# Editing a nanobody against a bacterial EthD domain-containing protein

Target, an EthD domain-containing protein: MIKLSILLARKKELSHEEFVTYHKTNHAQLFASIPVVKKYVKKYVQCHSLLENPPGLPAPAYDGITEIWLDDMEALGKVFTDEQYMAIIRPDEGKFIDLQGCSFLISTENQVI

Starting nanobody, numbered sequentially along the chain: QVQLQESGGGLVQAGSSLRLACAATGSLLSLFSVGWYRQAPGKQRGMVAIIYRDGDTEYADSVKGRFTISRDNAKNTVYLQMNSLKPEDTATYYCHAVTLSYVGGKLPIDDYWGQGTQVTVSS

In silico complex, binder last:
């Protein structure tokens, strides 16, 4: 089991609220509709930053995190090279995400609690 | 530079079999997911079968049980065995090879298409 975490920066034209709304509604529906996603994505979680951090912490560096669980690197490849994924999901990212400002982490989990 | 060459198409009667081959130069097909797609005149191109790098396969519902995709890494070739052909299988069949790219670190793809081979199934 691996997890792809995408630390998300919004497009400069959007407010944080507009970004969150589009991510939760339009993009989430499209992502979940793709057959290759239904087959290979084990879990999909969207995280969105709060409007403010507690006093003493810097402002949030990102607008959110997309977290995608897959069995292995081959499953990740199957999703990200899929024709429908490429035609529908990747272009839709361009509507609300500044891809240049995003960071990517592929990790494994150790559940402690 | 990856190049894909399809072969094995033709005119056959319904119920016949054909075997398409997609041979590659310029890279190893074992590094790619490889698929067969078809397009009939006036229709959108549709997936027929995919073989992934790990050997897993996918099929369109309309071809399950009749078509089999396979990979021969020694010959750098992917095959589509088409049995019990129907007139509705008439189309141009295209080979498609795809992999993740490392350019820019944004998980883009590299993909390549063949020129296509015609399959015509008469009733």
């Amino acid at each position: 089991m691996i997890k792809l975490s995408i630390l998300l920066a919004r497009k400069k034209e959007l407010s944080h609220e507009e970004f969150v709304t589009y991510h939760k509604t339009n993009h989430a529906q499209l992502f979940a509709s793709i057959p290759v996603v239904k087959k290979y994505v084990k879990k999909y979680v969207q995280c969105h930053s709060l409007l403010e951090n507690p006093p003493g912490l810097p402002a949030p560096a990102y607008d959110g995190i997309t977290e995608i669980w897959l069995d292995d690197m081959e499953a990740l490849g199957k999703v990200f090279t899929d024709e429908q994924y490429m035609a529908i999901i990747r272009p839709d990212e361009g509507k609300f995400i500044d891809l240049q400002g995003c960071s990517f982490l592929i990790s494994t989990e150790n559940q402690v609690i | 530079q990856v190049q894909l060459q399809e072969s094995g198409g033709g005119l056959v009667q319904a119920g016949s079999s054909l075997r398409l081959a997609c041979a590659a130069t310029g890279s190893l097909l074992s590094l790619f997911s490889v698929g067969w797609y078809r397009q009939a005149p006036g229709k959108q191109r549709g997936m027929v079968a995919i073989i992934y790098r790990d050997g897993d396969t996918e099929y369109a519902d309309s071809v399950k049980g009749r078509f089999t995709i396979s990979r021969d890494n020694a010959k750098n070739t992917v095959y589509l065995q088409m049995n019990s052909l129907k007139p509705e299988d008439t189309a141009t069949y295209y080979c498609h090879a795809v992999t993740l790219s490392y350019v820019g670190g944004k998980l883009p793809i590299d993909d390549y298409w063949g020129q296509g081979t015609q399959v015509t199934v008469s009733s």

All structures and binding outcomes here are computed predictions, with none measured experimentally.

## The CDR2 and CDR3 contacts

Candidate 1 combines R53->L, D56->S and L100->V in the binder, and predicted affinity is far lower. The edits remove salt bridges from R53 to target E74 and from D56 to target K78, and shorten the side chain resting on target G77, F80 and T81. No reliable binding mode emerges, and the loss cannot be assigned to one edit.

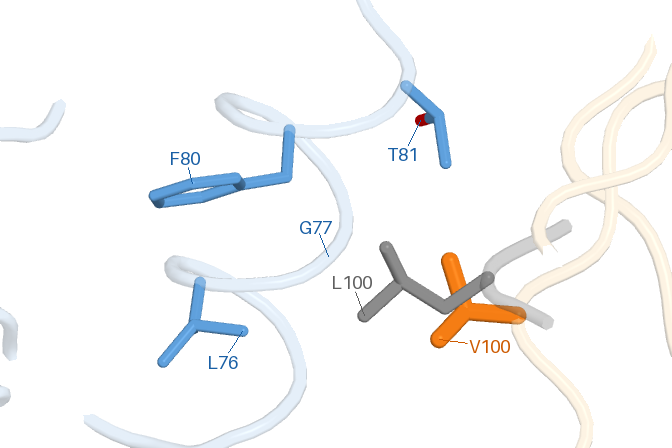
L100->V overlaid on the parent's pose, with the old side chain gray, the new one orange, and target L76, G77, F80 and T81 blue. Only one of the repeated predictions is pictured each time, with dashes for its possible hydrogen bonds; a bond that most other predictions lack is treated as absent in the text.

With L100->M alone, the modelled interaction gets weaker. Methionine meets the same target residues, G77, F80 and T81, while binder D54 stops touching target E74. Branched leucine may fit this surface better than a longer, more flexible chain.

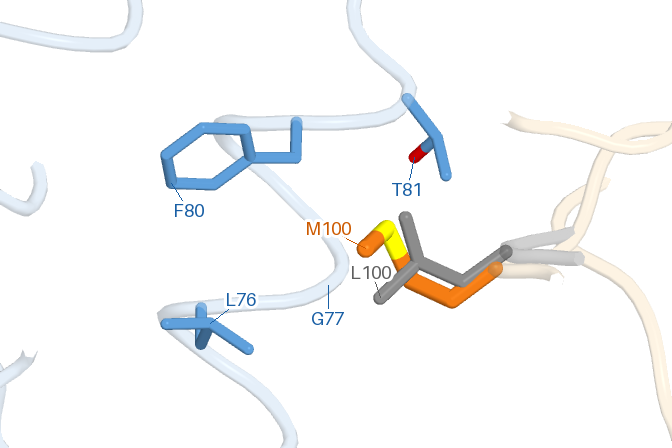
L100->M beside target L76, G77, F80 and T81.

Candidate 3, D56->L, is predicted to diminish binding sharply. Leucine cannot replace the salt bridge to target K78, and the nanobody has no dependable placement. This suggests that an acid facing the lysine matters.

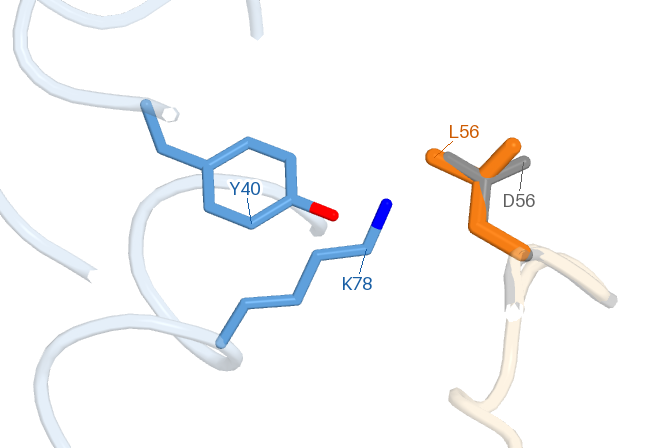
D56->L overlaid on the parent's pose, near target Y40 and K78.

Candidate 4 carries Y52->E, D56->L and I109->W, and badly underperforms in silico. In the parent sequence, Y52 lies against target K78 and I109 against target T81 and M86. The new contacts are uncertain, and since D56->L is damaging alone, the other two edits cannot be judged.

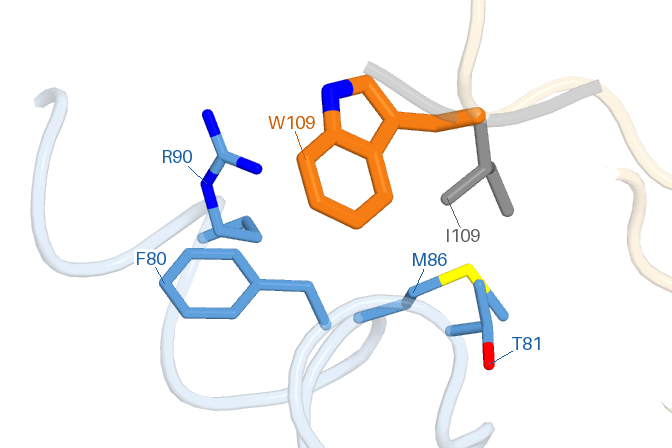
I109->W overlaid on the parent's pose, near target F80, T81, M86 and R90.

P108->A, in candidate 5, is predicted to be harmful. Neither residue keeps a steady hold on the target, yet binder K106 loses its backbone hydrogen bond to target R90, and binder L100 and D54 lose contact with target T81 and E74, respectively. Proline may stiffen CDR3 in a useful shape.

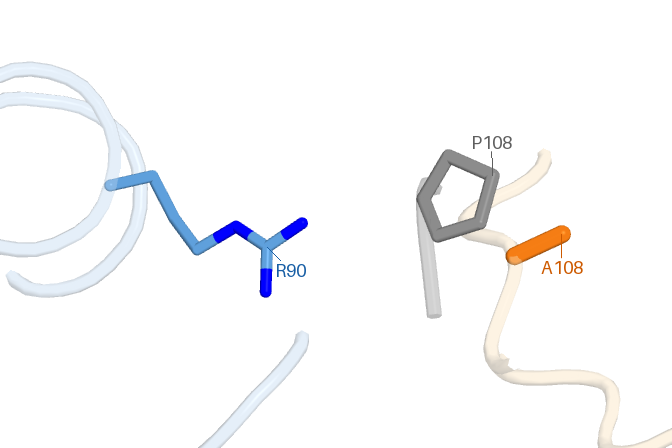
P108->A beside target R90.

Candidate 6 brings R53->Q, T99->I and K106->R, and the modelled interaction gets much weaker. Glutamine lacks the charge that pairs R53 with target E74. In the parent sequence, T99 only grazes target T81, while K106 rests on target L99 and Q100. Their separate effects are unknown, and no trustworthy complex emerges.

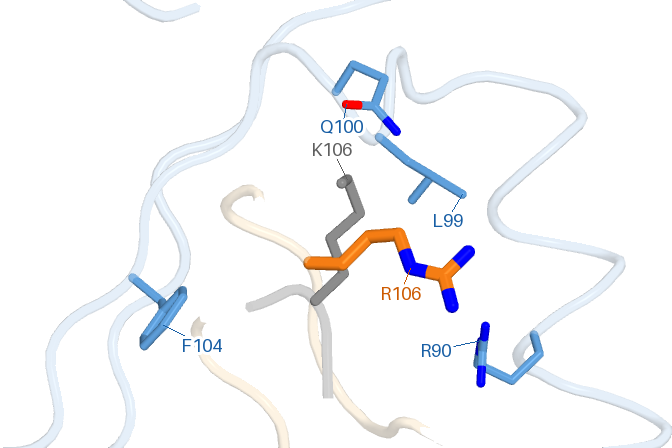
K106->R beside target R90, L99, Q100 and F104.

For candidate 7, L107->K, predicted affinity is far lower. Leucine nestles against target F80 and F104, whereas the lysine variant finds no clear position. Burying a charge against these aromatic rings is probably costly.

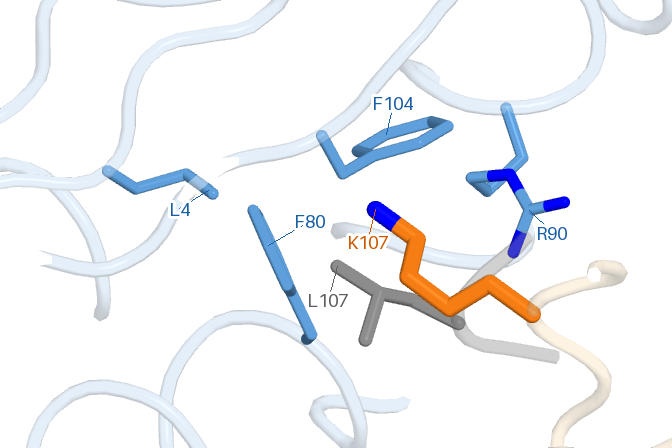
L107->K beside target L4, F80, R90 and F104.

## CDR3 along the target's helix and strand

Candidate 8 combines V98->I, T99->R and S101->T, and outperforms the parent sequence in silico. I98 keeps valine's contact with target T81 and also reaches target M86. R99 still only brushes T81, and position 101 has no lasting contact before or after. Nearby, binder L100 trades target T81 for L76, while binder I109 and D54 loosen from target T81 and E74, respectively. Isoleucine's extra nonpolar reach is a plausible cause, but no edit is isolated. All three enter the parent sequence.

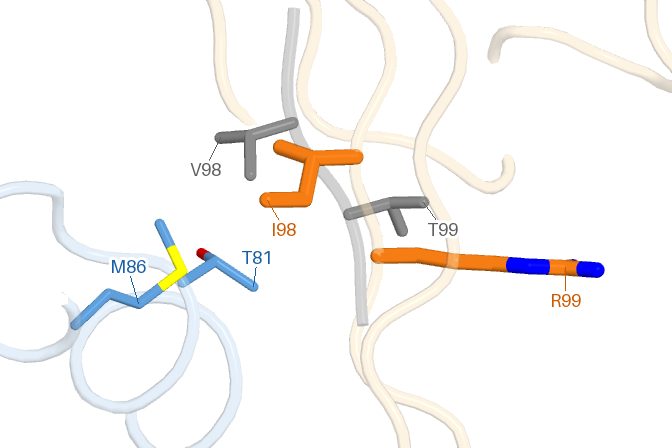
V98->I and T99->R beside target T81 and M86.

Together, L100->Y, L107->F and I109->T are predicted to be very harmful in candidate 9. Y100 keeps target L76 and gains T81, but gives up G77 and F80. Where L107 sits against target L4, F80 and F104, F107 merely skims target R90. T109 loses even isoleucine's faint contacts. The aromatic rings may be too bulky for spaces that suit leucine.

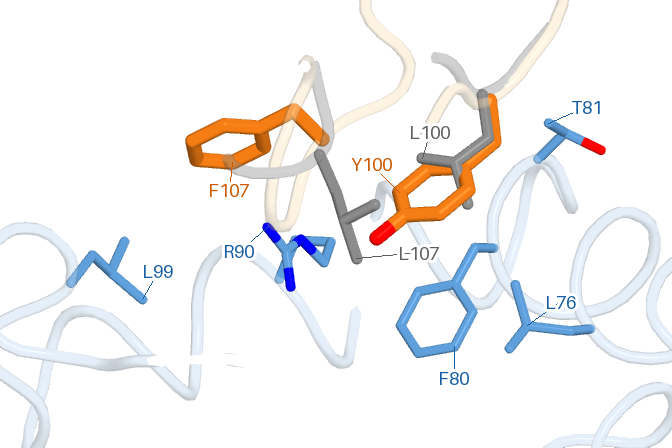
L107->F and L100->Y, with the parent laid onto the new pose, near target L76, F80, T81, R90 and L99.

Candidate 10, Y102->G, lowers predicted affinity. Tyrosine hydrogen-bonds to the backbone of target F104 and lies against target F104 and I106. Glycine does neither, and binder L100 also loses target F80, so the tyrosine appears to help seat the loop.

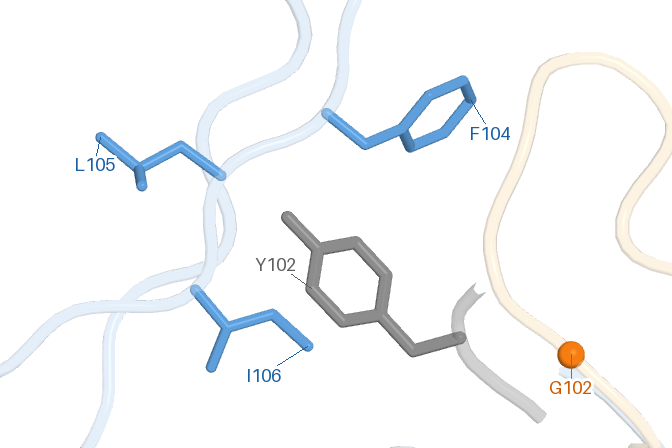
Y102->G beside target F104, L105 and I106.

With G105->V in candidate 11, the modelled interaction gets weaker. Glycine forms a hydrogen bond between its backbone and that of target F104, while valine has no stable contact. Binder I109 regains target T81, but L100 loses target L76. A branched side chain may hinder the backbone's close approach to the strand.

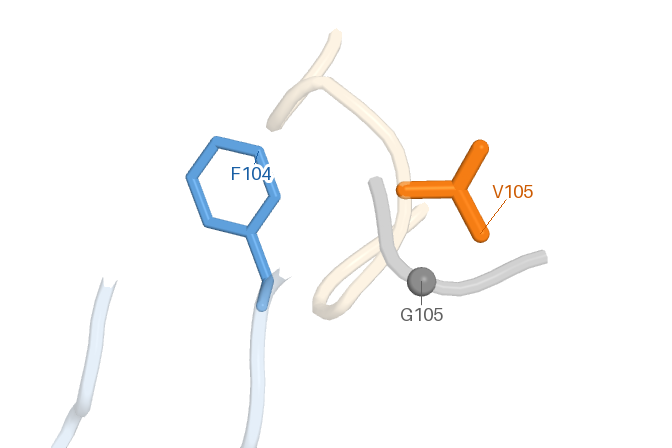
G105->V beside target F104.

## The edge of CDR2

Candidate 12, E58->K, is predicted to boost binding. E58 pairs with target K39 in the starting design but has no steady partner in the current parent sequence. Lysine forms a salt bridge with target D82, in a loop, which likely explains the gain. K58 is carried forward with I98, R99 and T101.

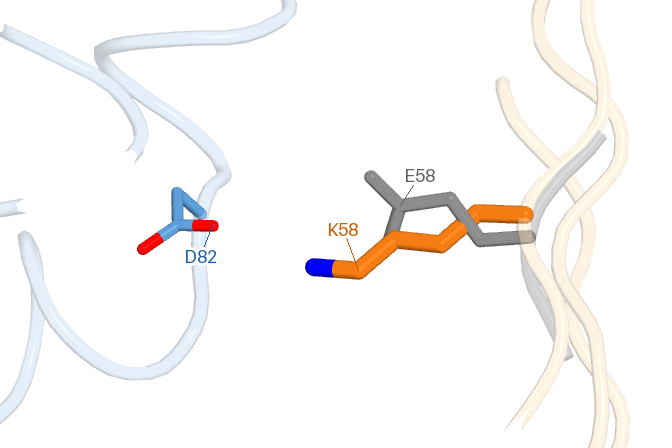
E58->K beside target D82.

## The base of CDR3 and neighbouring contacts

I98->S, in candidate 13, underperforms by a wide margin in silico. Serine still touches target T81 but no longer reaches M86. Binder I109 picks up that methionine, apparently without making up for the lost nonpolar bulk.

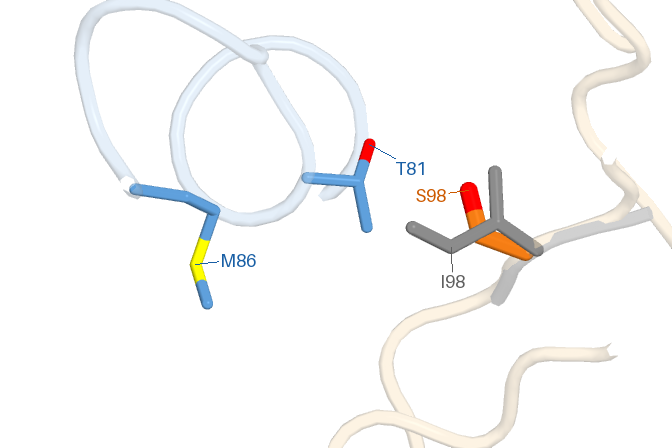
I98->S beside target T81 and M86.

Candidate 14 makes the edit R99->G, and predicted affinity falls steeply. Arginine has only a glancing contact with target T81, yet the glycine variant cannot be placed with confidence. The contacts do not explain this, though glycine may leave the loop too flexible.

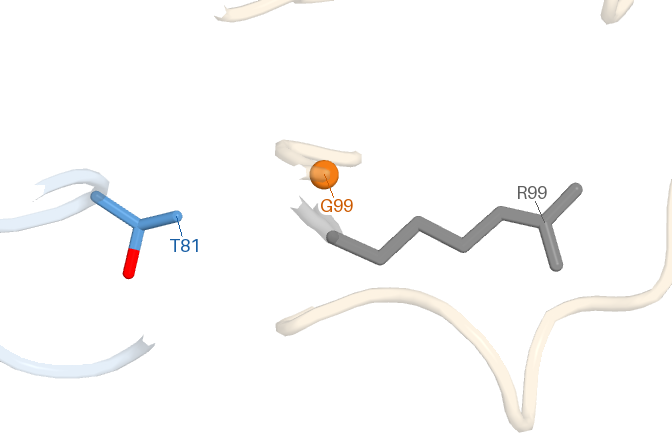
R99->G beside target T81.

In candidate 15, I98->Q is predicted to diminish binding greatly. Isoleucine's fit against target T81 and M86 gives way to an uncertain binding mode. Glutamine is long enough to reach, so its polarity or shape is the likelier problem.

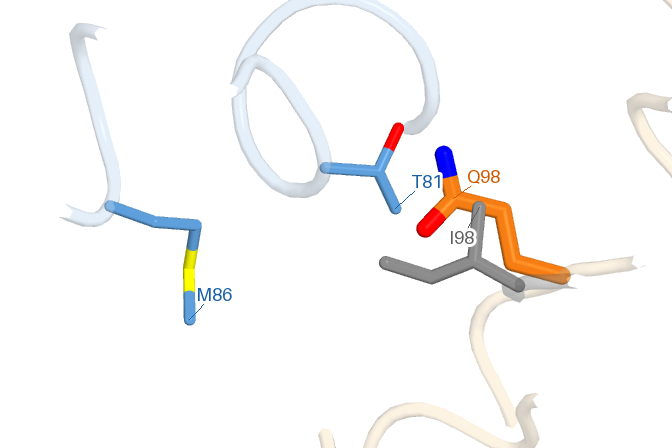
I98->Q beside target T81 and M86.

Candidate 16, Y102->F, weakens the modelled interaction. Without the hydroxyl, the ring loses its hydrogen bond and packing with target F104 and rests on target I106 instead. Binder G105 also loses its bond to F104, and binder K106 its bonds to the backbone of target Q100 and C102. That one hydroxyl seems to support a wider hydrogen-bond network.

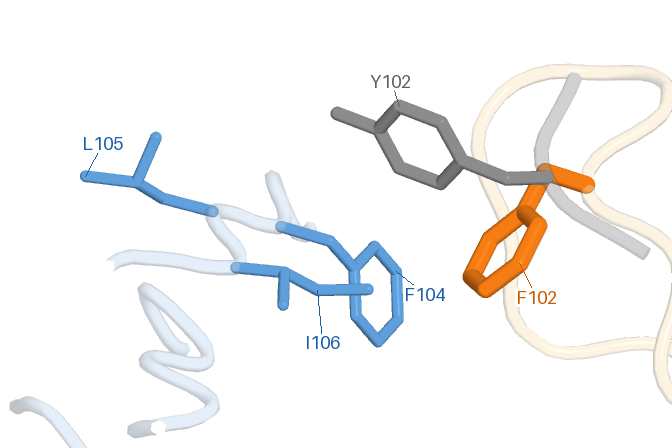
Y102->F beside target F104, L105 and I106.

Candidate 17 combines D54->F, R99->I and I109->T, and is predicted to be severely harmful. D54 forms a salt bridge with target K78, whereas R99 and I109 touch the target only lightly. Losing the acid is a plausible cause, but the edits are not separated and the resulting complex is poorly defined.

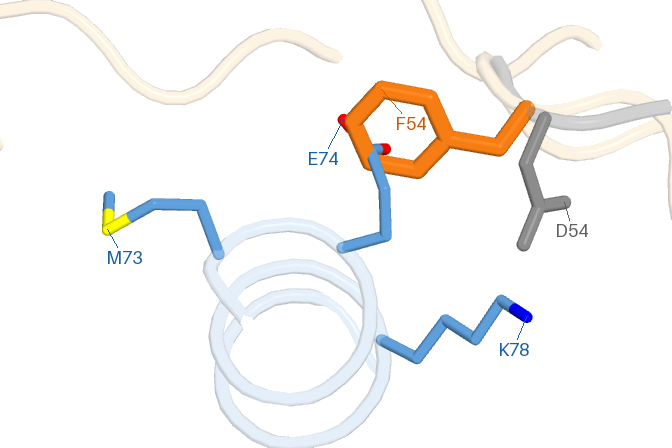
D54->F overlaid on the parent's pose, near target M73, E74 and K78.

With I98->H in candidate 18, predicted affinity is much lower. Histidine touches target T81 and adds a hydrogen bond to it, but loses target M86. Binder I109 now meets both residues. As with serine and glutamine, a polar side chain seems a poor substitute for isoleucine, even when it finds a hydrogen-bond partner.

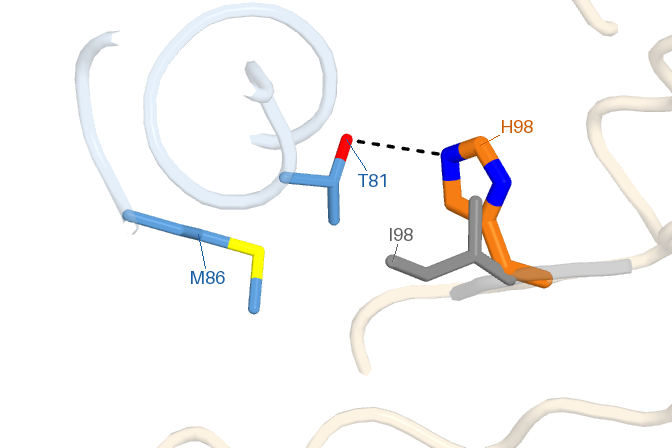
I98->H beside target T81 and M86.

## The whole interface

The best design overall is candidate 12, carrying E58->K, V98->I, T99->R and S101->T. It far outperforms the starting nanobody in silico, although confidence in its modelled interface is only moderate.

Final sequence: QVQLQESGGGLVQAGSSLRLACAATGSLLSLFSVGWYRQAPGKQRGMVAIIYRDGDTKYADSVKGRFTISRDNAKNTVYLQMNSLKPEDTATYYCHAIRLTYVGGKLPIDDYWGQGTQVTVSS

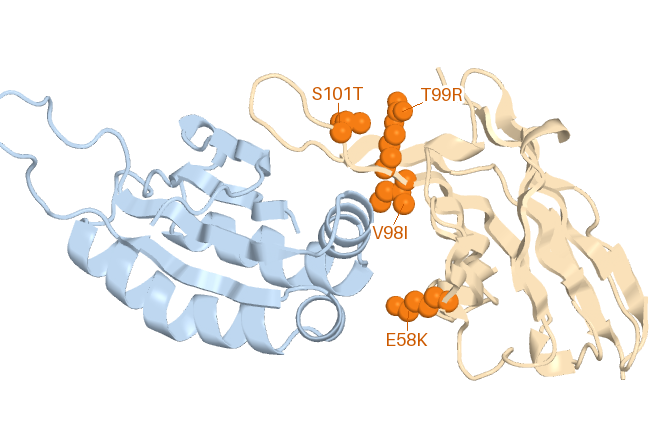
The final complex, with the target pale blue, the binder pale orange and side chains that differ from the start as orange spheres.

In CDR2, the predictions favor charges that complement the target: R53 opposite target E74, D54 and D56 opposite target K78 with binder Y52 alongside, and K58 opposite target D82.

In CDR3, they favor branched nonpolar side chains: I98 on target T81 and M86, L100 on target L76, G77 and F80, and L107 on target L4, F80 and F104. They also favor hydrogen bonds to the target's backbone, supplied by the binder's Y102 hydroxyl, G105 and K106.

The predictions argue against polar residues at binder position 98, lysine at 107, methionine at 100, and removing either the acid at 56 or the hydroxyl at 102. They also discourage edits likely to disturb the loop's shape, namely glycine at 99, valine at 105 and alanine at 108, even where the original side chain makes little contact with the target.